Notes on a three-helix minibinder modelled against an IrrE N-terminal-like domain

The site considered here poses a mixed chemical problem. Its middle is greasy, with Phe19, Leu78, Leu79, Phe108, Ala111 and Leu112 offering nonpolar surface that a binder must cover. Its edges are polar or charged: Asp11 and Arg14 on one side, Ser116, Ser117 and Arg142 on another, and Lys61 near a loop. A binder therefore has to bury nonpolar side chains without stranding charge, and still answer the polar rim. The target is the IrrE N-terminal-like domain-containing protein from Endozoicomonas montiporae. Every structure and binding outcome below is computed by a predictive model; none is measured.

The target sequence: MIATVISSPIDIVRVLEHFLVTNYGVEYEYPPKDEMSQEGLTRPDDRSIKIRLDVYEAACKGDPRGRFTIAHEIGHLLLHQGVTPEFARDGNQAHQIFEDSEWQADEFAGALLIPSSAVESCDNPEELCEKYGVSIEAAETRYRNHVKRKQKRLQVRP

The starting 77-residue minibinder: PLSEEEAREFMRRRAEEQQPGISDEEFERQYKFNPGVLKGLKKLIAEAQEKGYSPKEFIRRLDEIASNELKKYLASQ

Predicted complex (target, then binder):
């Protein structure tokens, strides 16, 4: 059934290594920790993704942080082509573009790993963590945003 | 790049390692979930390029695709 370690049915490693390579010619690398300080690095215009080796190995074992990192980097690849540092040489604009891009990559990862129906299937964020293999912080963010969106749609209740 | 049969075999092995004794029926449910999401994602990528979806619109549609496939997966258990 759904295992506590890998409870989400999406195989994010296969998405990177098979789907993106086969359909979009993505190149990926897993540099060791002593060669790469960031956990992940994506160059969307080069269709290139690097995931630090320790992060990749954790994701293969179902670790929530590793899985989220890979999904986050895939988000950069798919959402941020044409959003390059060369255009953002202005320090203030570069900072704003970077923060928007990071937020969007996080939202992409959330939609893929813990979509709205996953949130609906759980009574609380802790259950979401256990069922879908995501961190408590990610689960709380998705759960909170789902409740807000539902309350907004219902508008006024007598 | 892996053929569809090679990819299926690889996923079957990973499923066995993570859930020893997993039934063929449960594996089929997990296996079908992944290509369902990815087929929708492939169509979404093409639409986004054609229509110029913002990242926000892309993410909203992705959530819908993943949610629909997850509902099918949960209903089939």
């Amino acid at each position: 059934m759904i295992a506590t370690v890998i409870s989400s049915p999406i195989d994010i490693v296969r998405v990177l290594e098979h789907f993106l390579v086969t359909n979009y010619g993505v190149e990926y690398e897993y540099p060791p920790k002593d060669e790469m300080s960031q956990e992940g690095l994506t160059r969307p215009d080069d269709r290139s993704i690097k995931i630090r080796l320790d992060v990749y190995e954790a994701a293969c074992k179902g670790d929530p942080r590793g899985r989220f990192t890979i999904a986050h980097e895939i988000g950069h690849l798919l959402l941020h082509q044409g959003v390059t540092p060369e255009f953002a040489r202005d320090g203030n604009q570069a900072h704003q573009i970077f923060e928007d891009s990071e937020w969007q990559a996080d939202e992409f990862a959330g939609a893929l790993l813990i979509p709205s129906s996953a949130v609906e299937s759980c009574d609380n964020p802790e259950e979401l963590c256990e069922k879908y293999g995501v961190s408590i912080e990610a689960a709380e963010t998705r759960y909170r945003n789902h409740v807000k969106r539902k309350q907004k749609r219902l508008q006024v209740r007598p | 790049p892996l053929s569809e049969e090679e990819a299926r075999e690889f996923m079957r092995r990973r499923a066995e390692e993570q859930q020893p004794g997993i039934s063929d029926e449960e594996f089929e449910r997990q296996y079908k979930f992944n290509p369902g999401v990815l087929k929708g994602l492939k169509k979404l990528i093409a639409e986004a390029q054609e229509k110029g979806y913002s990242p926000k619109e892309f993410i909203r549609r992705l959530d819908e695709i993943a949610s629909n496939e997850l509902k099918k997966y949960l209903a089939s258990q």

In the starting model, helix 1 of the binder lies near target Asp11, Arg14 and His18. Helix 2 sets Phe33, Val37, Leu38, Leu41 and Ile45 against the nonpolar surface, while helix 3 adds Pro55, Phe58, Ile59 and Leu62, then Asp63 and Ser67 facing the serines. Each candidate below is compared with the parent, the best design so far.

The first candidate combines Glu26→Asn, Tyr31→Gln and Lys71→Val. In the parent, Glu26 has no lasting contact, Tyr31 grazes target Arg14, and Lys71 rests on Ser117. By the model, the candidate is about as likely to bind as the parent, which is kept. Asn26 now grazes Thr4, Val5 and Ser7, Gln31 touches nothing steadily, and Val71 makes only slight contact with Ser117. These residues probably sit at the margin, where small gains and losses offset.

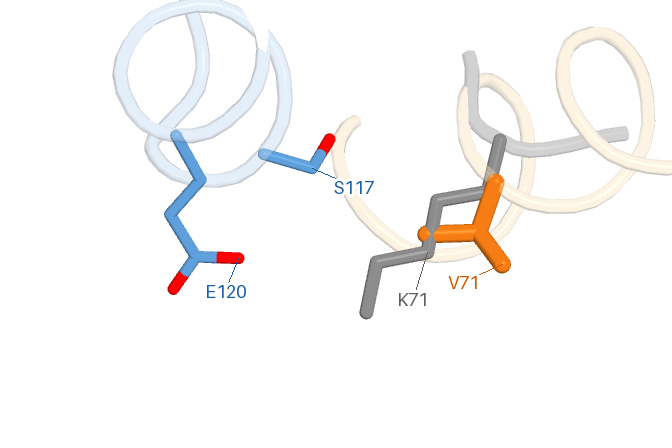
Close-up of Lys71→Val, with the old side chain in gray, the new one in orange and target residues Ser117 and Glu120 in blue. Here and below, any dashes link polar atoms that lie close in one sampled model; the discussion ignores those that don't recur across predictions.

The next candidate carries one mutation, Val37→Thr, in the middle of helix 2, where Val37 packs against target Ile10. The calculation neither favors nor disfavors it, and the parent stays. Thr37 keeps the contact with Ile10, presumably because its size is close to that of valine.

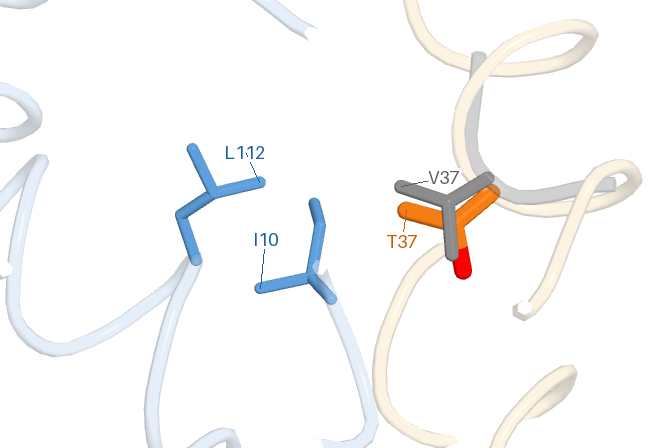
Close-up of Val37→Thr beside target residues Ile10 and Leu112.

Arg14→Gln, Gln18→Leu and Leu62→Gln come together next. Arg14 forms a salt bridge with target Asp11, Gln18 grazes Cys60, and Leu62 is buried against Phe108, Ala111 and Leu112. The candidate is far less likely to bind, by the model, and is set aside. No dependable placement emerges, so there are no new contacts to read. A polar glutamine on the greasy patch and a lost charge pair may both contribute, but the mutations are not separated.

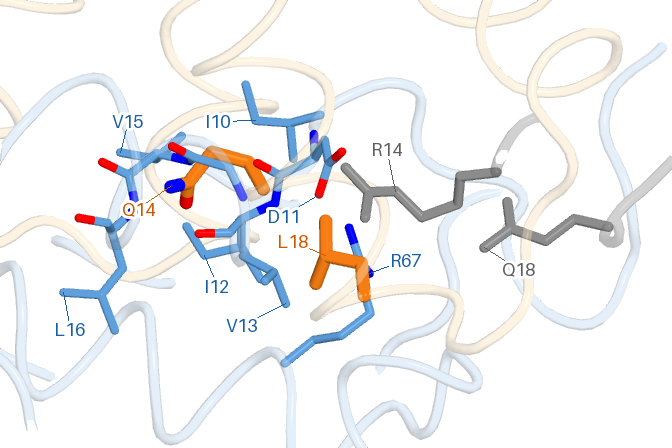
Close-up of Arg14→Gln and Gln18→Leu, the variant laid onto the earlier design's pose, with target residues Ile10 through Leu16 and Arg67.

Asn34→Pro alters helix 2 where the Asn34 side chain hydrogen-bonds to the backbone of target Pro9 and Asp11 and packs on Ile10. The modelled interaction is essentially unchanged in strength, and the parent is retained. Pro34 makes no steady contact and the pose shifts: binder Ala7, Phe10 and Met11 now meet target Leu53, Tyr56 and Tyr30. These new nonpolar contacts may compensate for the lost hydrogen bonds.

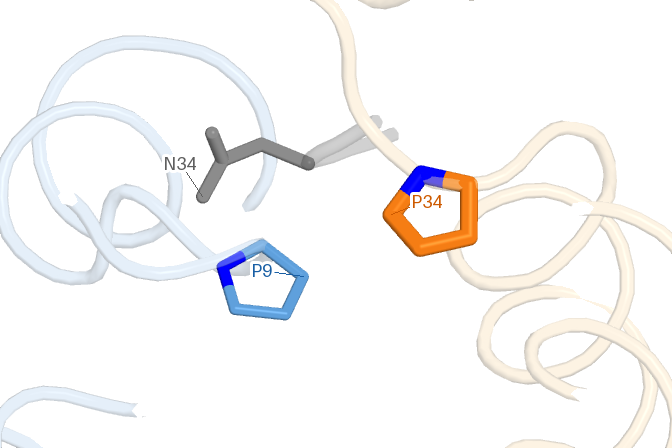
Close-up of Asn34→Pro, the old binder laid onto the new pose, with target residue Pro9.

Tyr73→Phe removes a hydroxyl near the end of helix 3, where Tyr73 packs on target Pro9. By the model, binding is about as likely as before, and the parent does not change. Phe73 no longer holds steady contact with Pro9, which suggests that this contact contributes little.

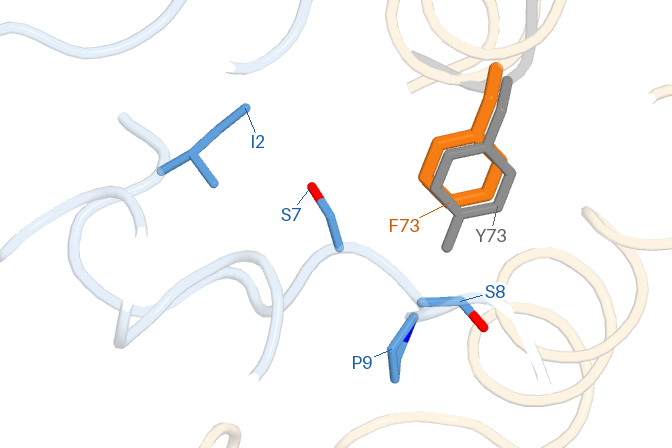
Close-up of Tyr73→Phe with target residues Ile2, Ser7, Ser8 and Pro9.

Leu2→Lys, Gln19→Leu and Leu41→Asp are tried together. The backbone of Leu2 hydrogen-bonds to target His18, Gln19 has no steady partner, and Leu41 fills a space between Phe19 and Leu78. The calculation strongly disfavors the candidate, so the parent stands. The binder adopts a different pose in which Lys2 and Leu19 lack steady contacts and the Asp41 backbone hydrogen-bonds to Gln104. An acid replacing leucine beside nonpolar residues is a plausible cause, though not an isolated one.

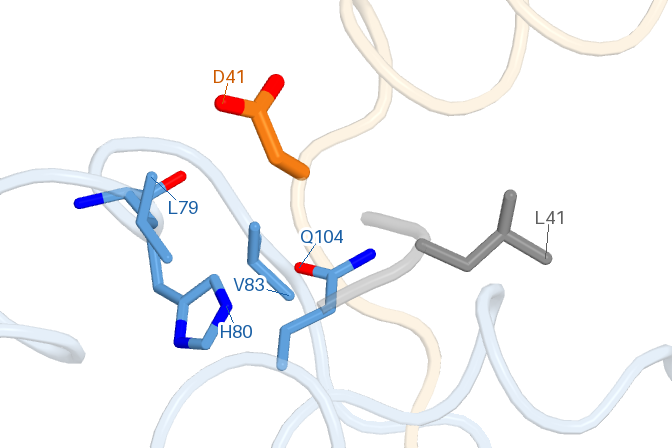
Close-up of Leu41→Asp, the old binder laid onto the new pose, with target residues Leu79, His80, Val83 and Gln104.

Arg14→Asp reverses the charge of the binder residue that pairs with target Asp11. The model rates the candidate level with the parent, which remains in place. Asp14 forms a salt bridge with target Arg14 instead. The likely reason is that this edge of the target offers both charges, so either sign can find a partner.

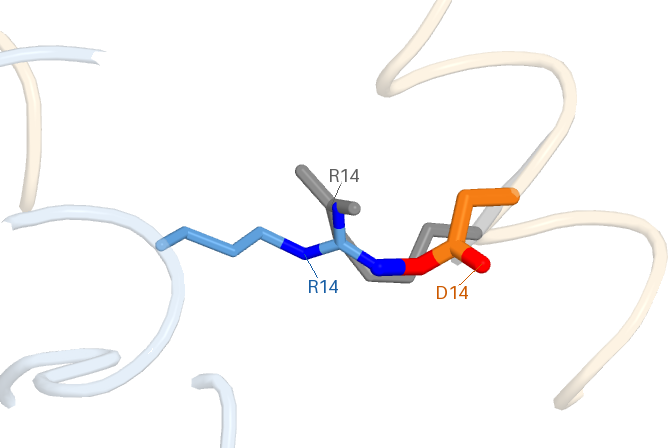
Close-up of binder Arg14→Asp, the old binder laid onto the new pose, with target residue Arg14.

Phe33→His, Asn34→Leu and Leu41→Glu all fall on helix 2. Phe33 packs on target Pro9 and Ile10, Asn34 hydrogen-bonds to the backbone of Pro9 and Asp11, and Leu41 packs on Phe19 and Leu78. The modelled interaction becomes much weaker, and the parent is kept. With no trustworthy pose, the new contacts are unknown. Polar replacements for two buried nonpolar residues probably hurt, but their shares cannot be divided.

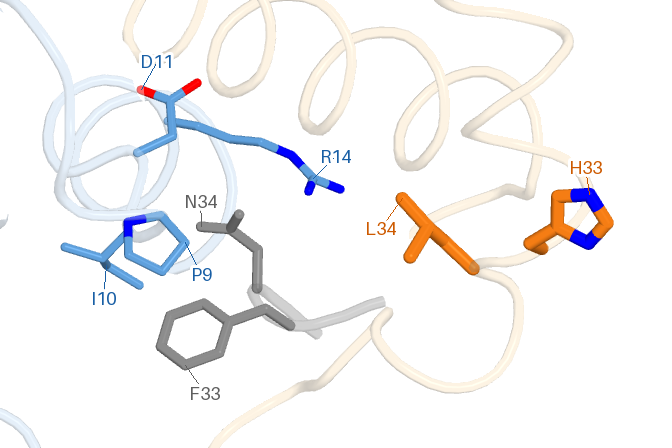
Close-up of Asn34→Leu and Phe33→His, the variant laid onto the earlier design's pose, with target residues Pro9, Ile10, Asp11 and Arg14.

Asp63→Val stands alone. On helix 3, Asp63 forms a salt bridge with target Arg142 and hydrogen-bonds to Ser116, including its backbone. The candidate is far less likely to bind, by the model, and goes no further. The model offers no reliable pose for Val63. Valine has neither the charge to pair with Arg142 nor a polar side chain for Ser116, which probably explains the drop.

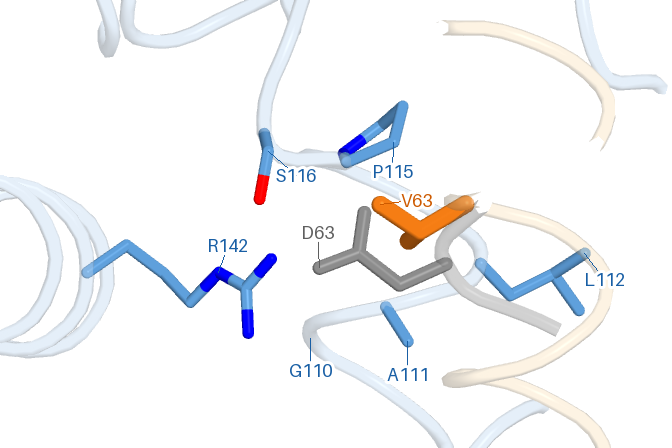
Close-up of Asp63→Val, the variant laid onto the earlier design's pose, with target residues Gly110, Ala111, Leu112, Pro115, Ser116 and Arg142.

Gln19→Leu, now by itself, changes a loop residue with no steady target contact. The calculation finds no real difference, and the parent continues unchanged. Leu19 has no steady contact either, in keeping with the flat result.

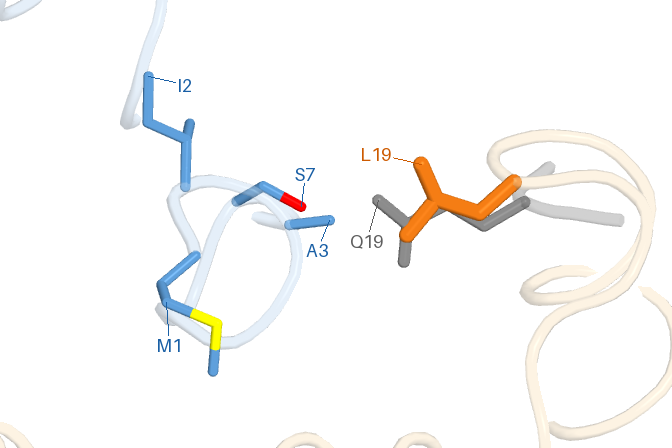
Close-up of Gln19→Leu with target residues Met1, Ile2, Ala3 and Ser7.

Lys71→Leu revisits the helix 3 position where lysine packs on target Ser117. The candidate is more likely to bind, by the model, and becomes the new parent, with Leu71 carried forward. Leu71 still packs on Ser117, and Ser67 gains a hydrogen bond to that serine, while Met11 loses its packing on target Arg14. The contacts do not fully explain the gain, since the same Ser67 bond also appears in candidates that bring no improvement.

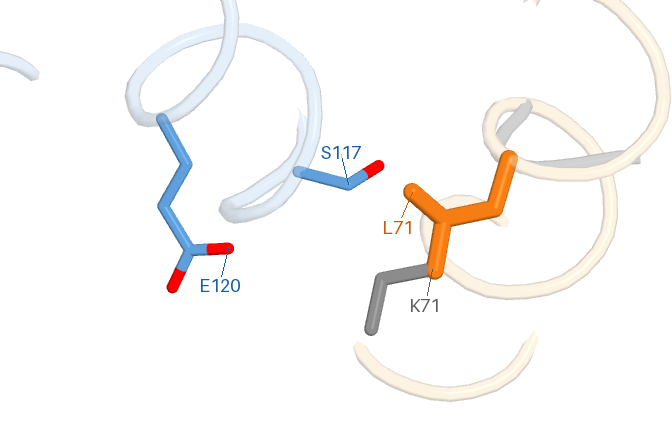
Close-up of Lys71→Leu with target residues Ser117 and Glu120.

On this parent, Pro1→His, Gln18→Leu and Leu70→Tyr are combined. Pro1 grazes target Val21 and Thr22. Gln18 hydrogen-bonds to Ser7 and the backbone of Cys60 and packs on Lys61 and Gly62, while Leu70 packs on Ala118 and Tyr132. The candidate is less likely to bind, by the model, and the parent holds. Tyr70 gains hydrogen bonds to Ser121 and Tyr132, but Leu18 only skims Val5 and His1 only skims Glu17 and Tyr28. Losing glutamine's polar contacts may outweigh what tyrosine adds.

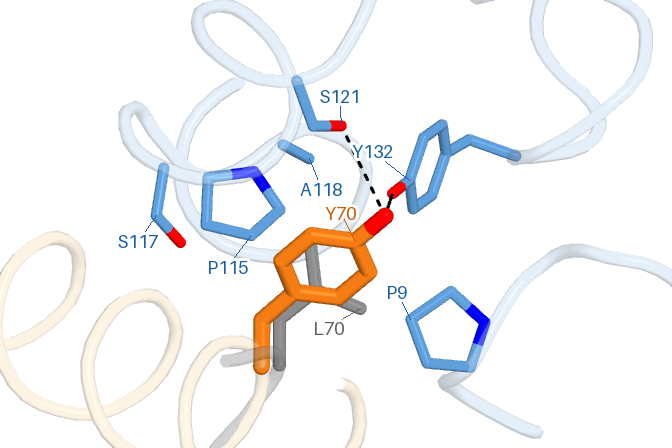
Close-up of Leu70→Tyr with target residues Pro9, Pro115, Ser117, Ala118, Ser121 and Tyr132.

Gln19→Asn shortens the loop side chain, which in this parent lightly touches target Val5, Ile6 and Ser7. The calculation disfavors it, and the parent is unchanged. Asn19 packs on Val5, yet Ala7 loses His18, Ser67 loses a hydrogen bond to Ser117, and Tyr73 loses Pro9. Those losses lie away from the mutation, so the local contacts do not explain the result.

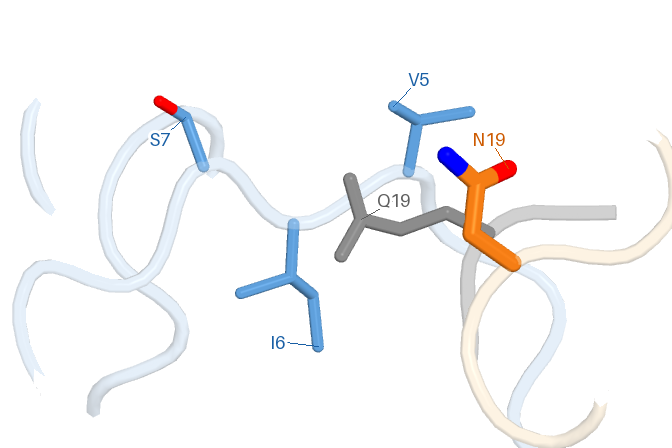
Close-up of Gln19→Asn with target residues Val5, Ile6 and Ser7.

Gln18→Arg, Ile45→Val and Leu70→Tyr form the next set. Gln18 and Leu70 have the contacts already described, and Ile45 packs on target Tyr24 and Leu78. By the model, the likelihood of binding barely moves, and the parent remains. Arg18 keeps only Gly62, Val45 keeps Tyr24 but not Leu78, and Tyr70 hydrogen-bonds to Tyr132 while packing on Ser8, Pro9, Ser117 and Ala118. Tyrosine's wider contacts may offset the losses.

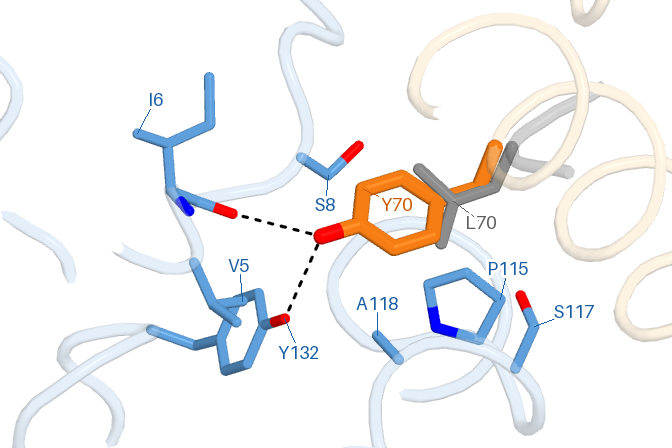
Close-up of Leu70→Tyr with target residues Val5, Ile6, Ser8, Pro115, Ser117, Ala118 and Tyr132.

Asp63→Ile tests a larger nonpolar side chain in place of the aspartate that meets Ser116 and Arg142. The modelled interaction weakens greatly, and the parent stays. Again no firm pose results. Isoleucine, like valine, cannot supply the negative charge facing Arg142.

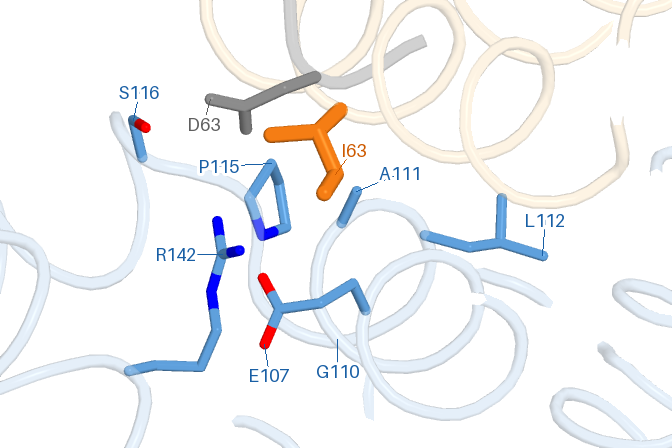
Close-up of Asp63→Ile, the variant laid onto the earlier design's pose, with target residues Glu107, Gly110, Ala111, Leu112, Pro115, Ser116 and Arg142.

Gln18→Gly, Phe33→Val and Leu70→Arg remove glutamine's polar contacts, phenylalanine's packing on target Pro9 and Ile10, and leucine's packing on Ala118 and Tyr132. The calculation heavily disfavors the candidate, and the parent survives. Arg70 hydrogen-bonds to Ser121, Tyr132 and the backbone of Ser117, but Gly18 and Val33 hold nothing steadily and the pose shifts. Two smaller side chains probably leave too little contact, though no single mutation can be blamed.

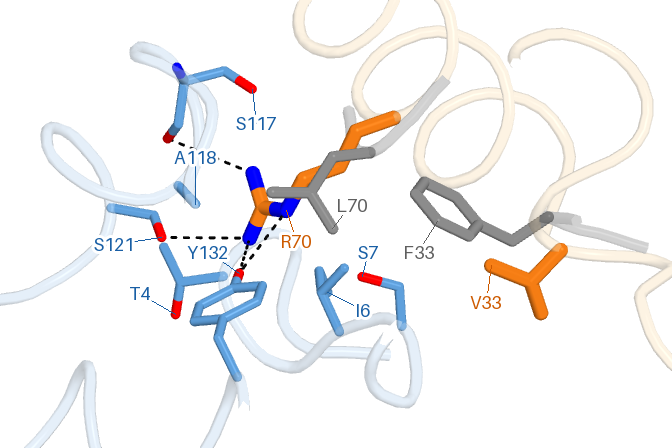
Close-up of Leu70→Arg and Phe33→Val with target residues Thr4, Ile6, Ser7, Ser117, Ala118, Ser121 and Tyr132.

Asn34→Asp, Leu38→Ile and Ala66→Pro follow. Asn34 bonds to the backbone of target Pro9 and Asp11, Leu38 packs on Val15 and Phe19, and Ala66 packs on Pro115. The candidate is much less likely to bind, by the model, and is dropped. The pose shifts, Asp34 and Pro66 lose steady contact, and Ile38 keeps only Phe19. Asp34 would bring negative charge close to target Asp11, a possible but unisolated cause.

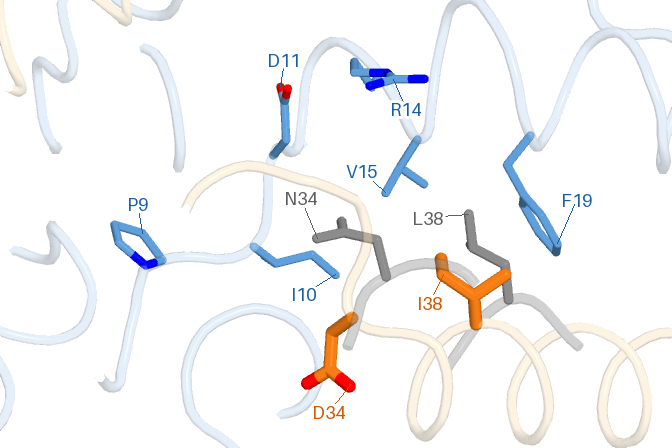
Close-up of Asn34→Asp and Leu38→Ile with target residues Pro9, Ile10, Asp11, Arg14, Val15 and Phe19.

Leu2→Phe, Glu4→Arg and Gln18→Lys change the binder's first segment. The Leu2 backbone hydrogen-bonds to target His18, Glu4 forms a salt bridge with target Arg14, and Gln18 serves Ser7, Cys60, Lys61 and Gly62. The model predicts weaker binding, and the parent is kept. None of the three new residues has a steady contact. Arg4 facing target Arg14, and Lys18 near Lys61, probably introduce like-charge repulsion.

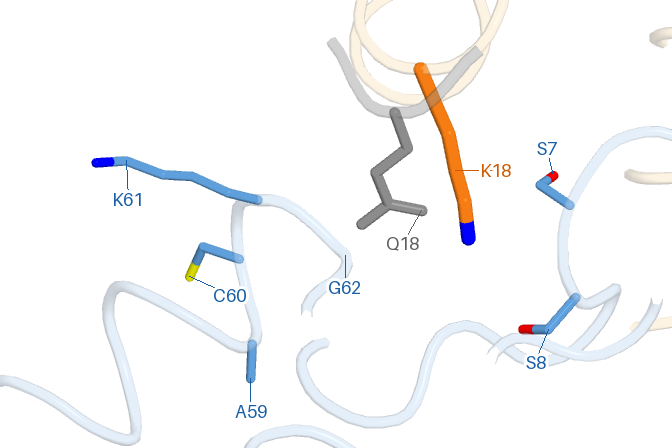
Close-up of Gln18→Lys with target residues Ser7, Ser8, Ala59, Cys60, Lys61 and Gly62.

Arg8→Lys, Glu17→Ile and Gln19→Asn are combined on helix 1 and the loop after it. Arg8 has no steady contact, Glu17 grazes target Lys61, and Gln19 lightly touches Val5, Ile6 and Ser7. The calculation favors this candidate, and all three mutations join Leu71 in the new parent. Ile17 packs on Lys61, Lys8 grazes target Arg14, and Asn19 still grazes Val5. Binder Arg14 also packs on Asp11, and Asn34 on target Arg14. Ile17 may help by packing on the nonpolar part of Lys61's side chain, but the three mutations are not separated.

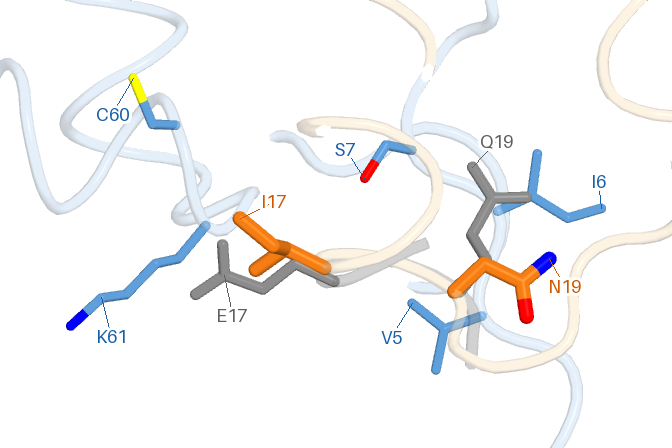
Close-up of Glu17→Ile and Gln19→Asn with target residues Val5, Ile6, Ser7, Cys60 and Lys61.

This last candidate is the best overall, and by the model it is far more likely to bind than the starting design. It differs from the start by Arg8→Lys, Glu17→Ile, Gln19→Asn and Lys71→Leu.

The final sequence: PLSEEEAKEFMRRRAEIQNPGISDEEFERQYKFNPGVLKGLKKLIAEAQEKGYSPKEFIRRLDEIASNELLKYLASQ

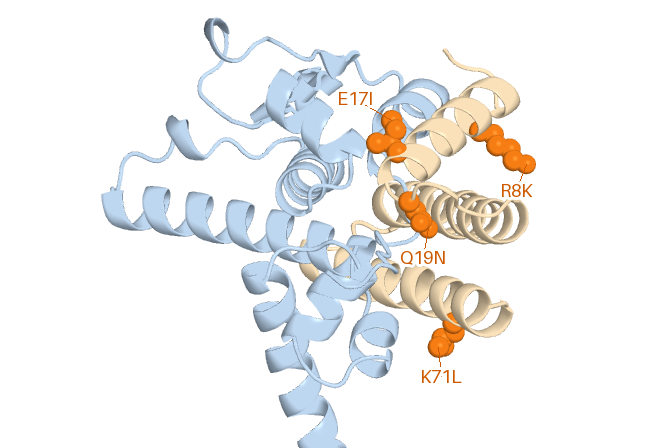
The whole final complex, with the target in pale blue, the binder in pale orange and the side chains that differ from the start as orange spheres.

What does this target want from a binder? The clearest preference is at position 63, where the predictions favor an acid that can meet Arg142 and Ser116; valine and isoleucine, each tested alone, are both strongly disfavored. Along helices 2 and 3, the model favors keeping nonpolar side chains at 33, 41 and 62, against Pro9 and Ile10, Phe19 and Leu78, and Phe108 to Leu112. Polar or charged replacements there appear only in failing combinations, so that advice is probable rather than proven. Position 71 favors leucine over lysine, while valine there, tested only in company, brings no gain.

The polar rim is more forgiving. At position 14, either arginine or aspartate finds an oppositely charged partner. At 18, glutamine is the safest choice: leucine, glycine and lysine occur only in weaker combinations, and arginine in a neutral one. Position 34 tolerates proline through a shifted pose, but leucine and aspartate appear only in failing sets. Threonine at 37 and phenylalanine at 73 change little, and tyrosine at 70 shows no net benefit. Isoleucine at 17 is favored only as part of a group, and asparagine at 19 depends on its surroundings, being disfavored alone yet present in the best design. Overall, the predictions favor nonpolar cover at the center, an acid opposite Arg142, and care not to place like charges together at the rim.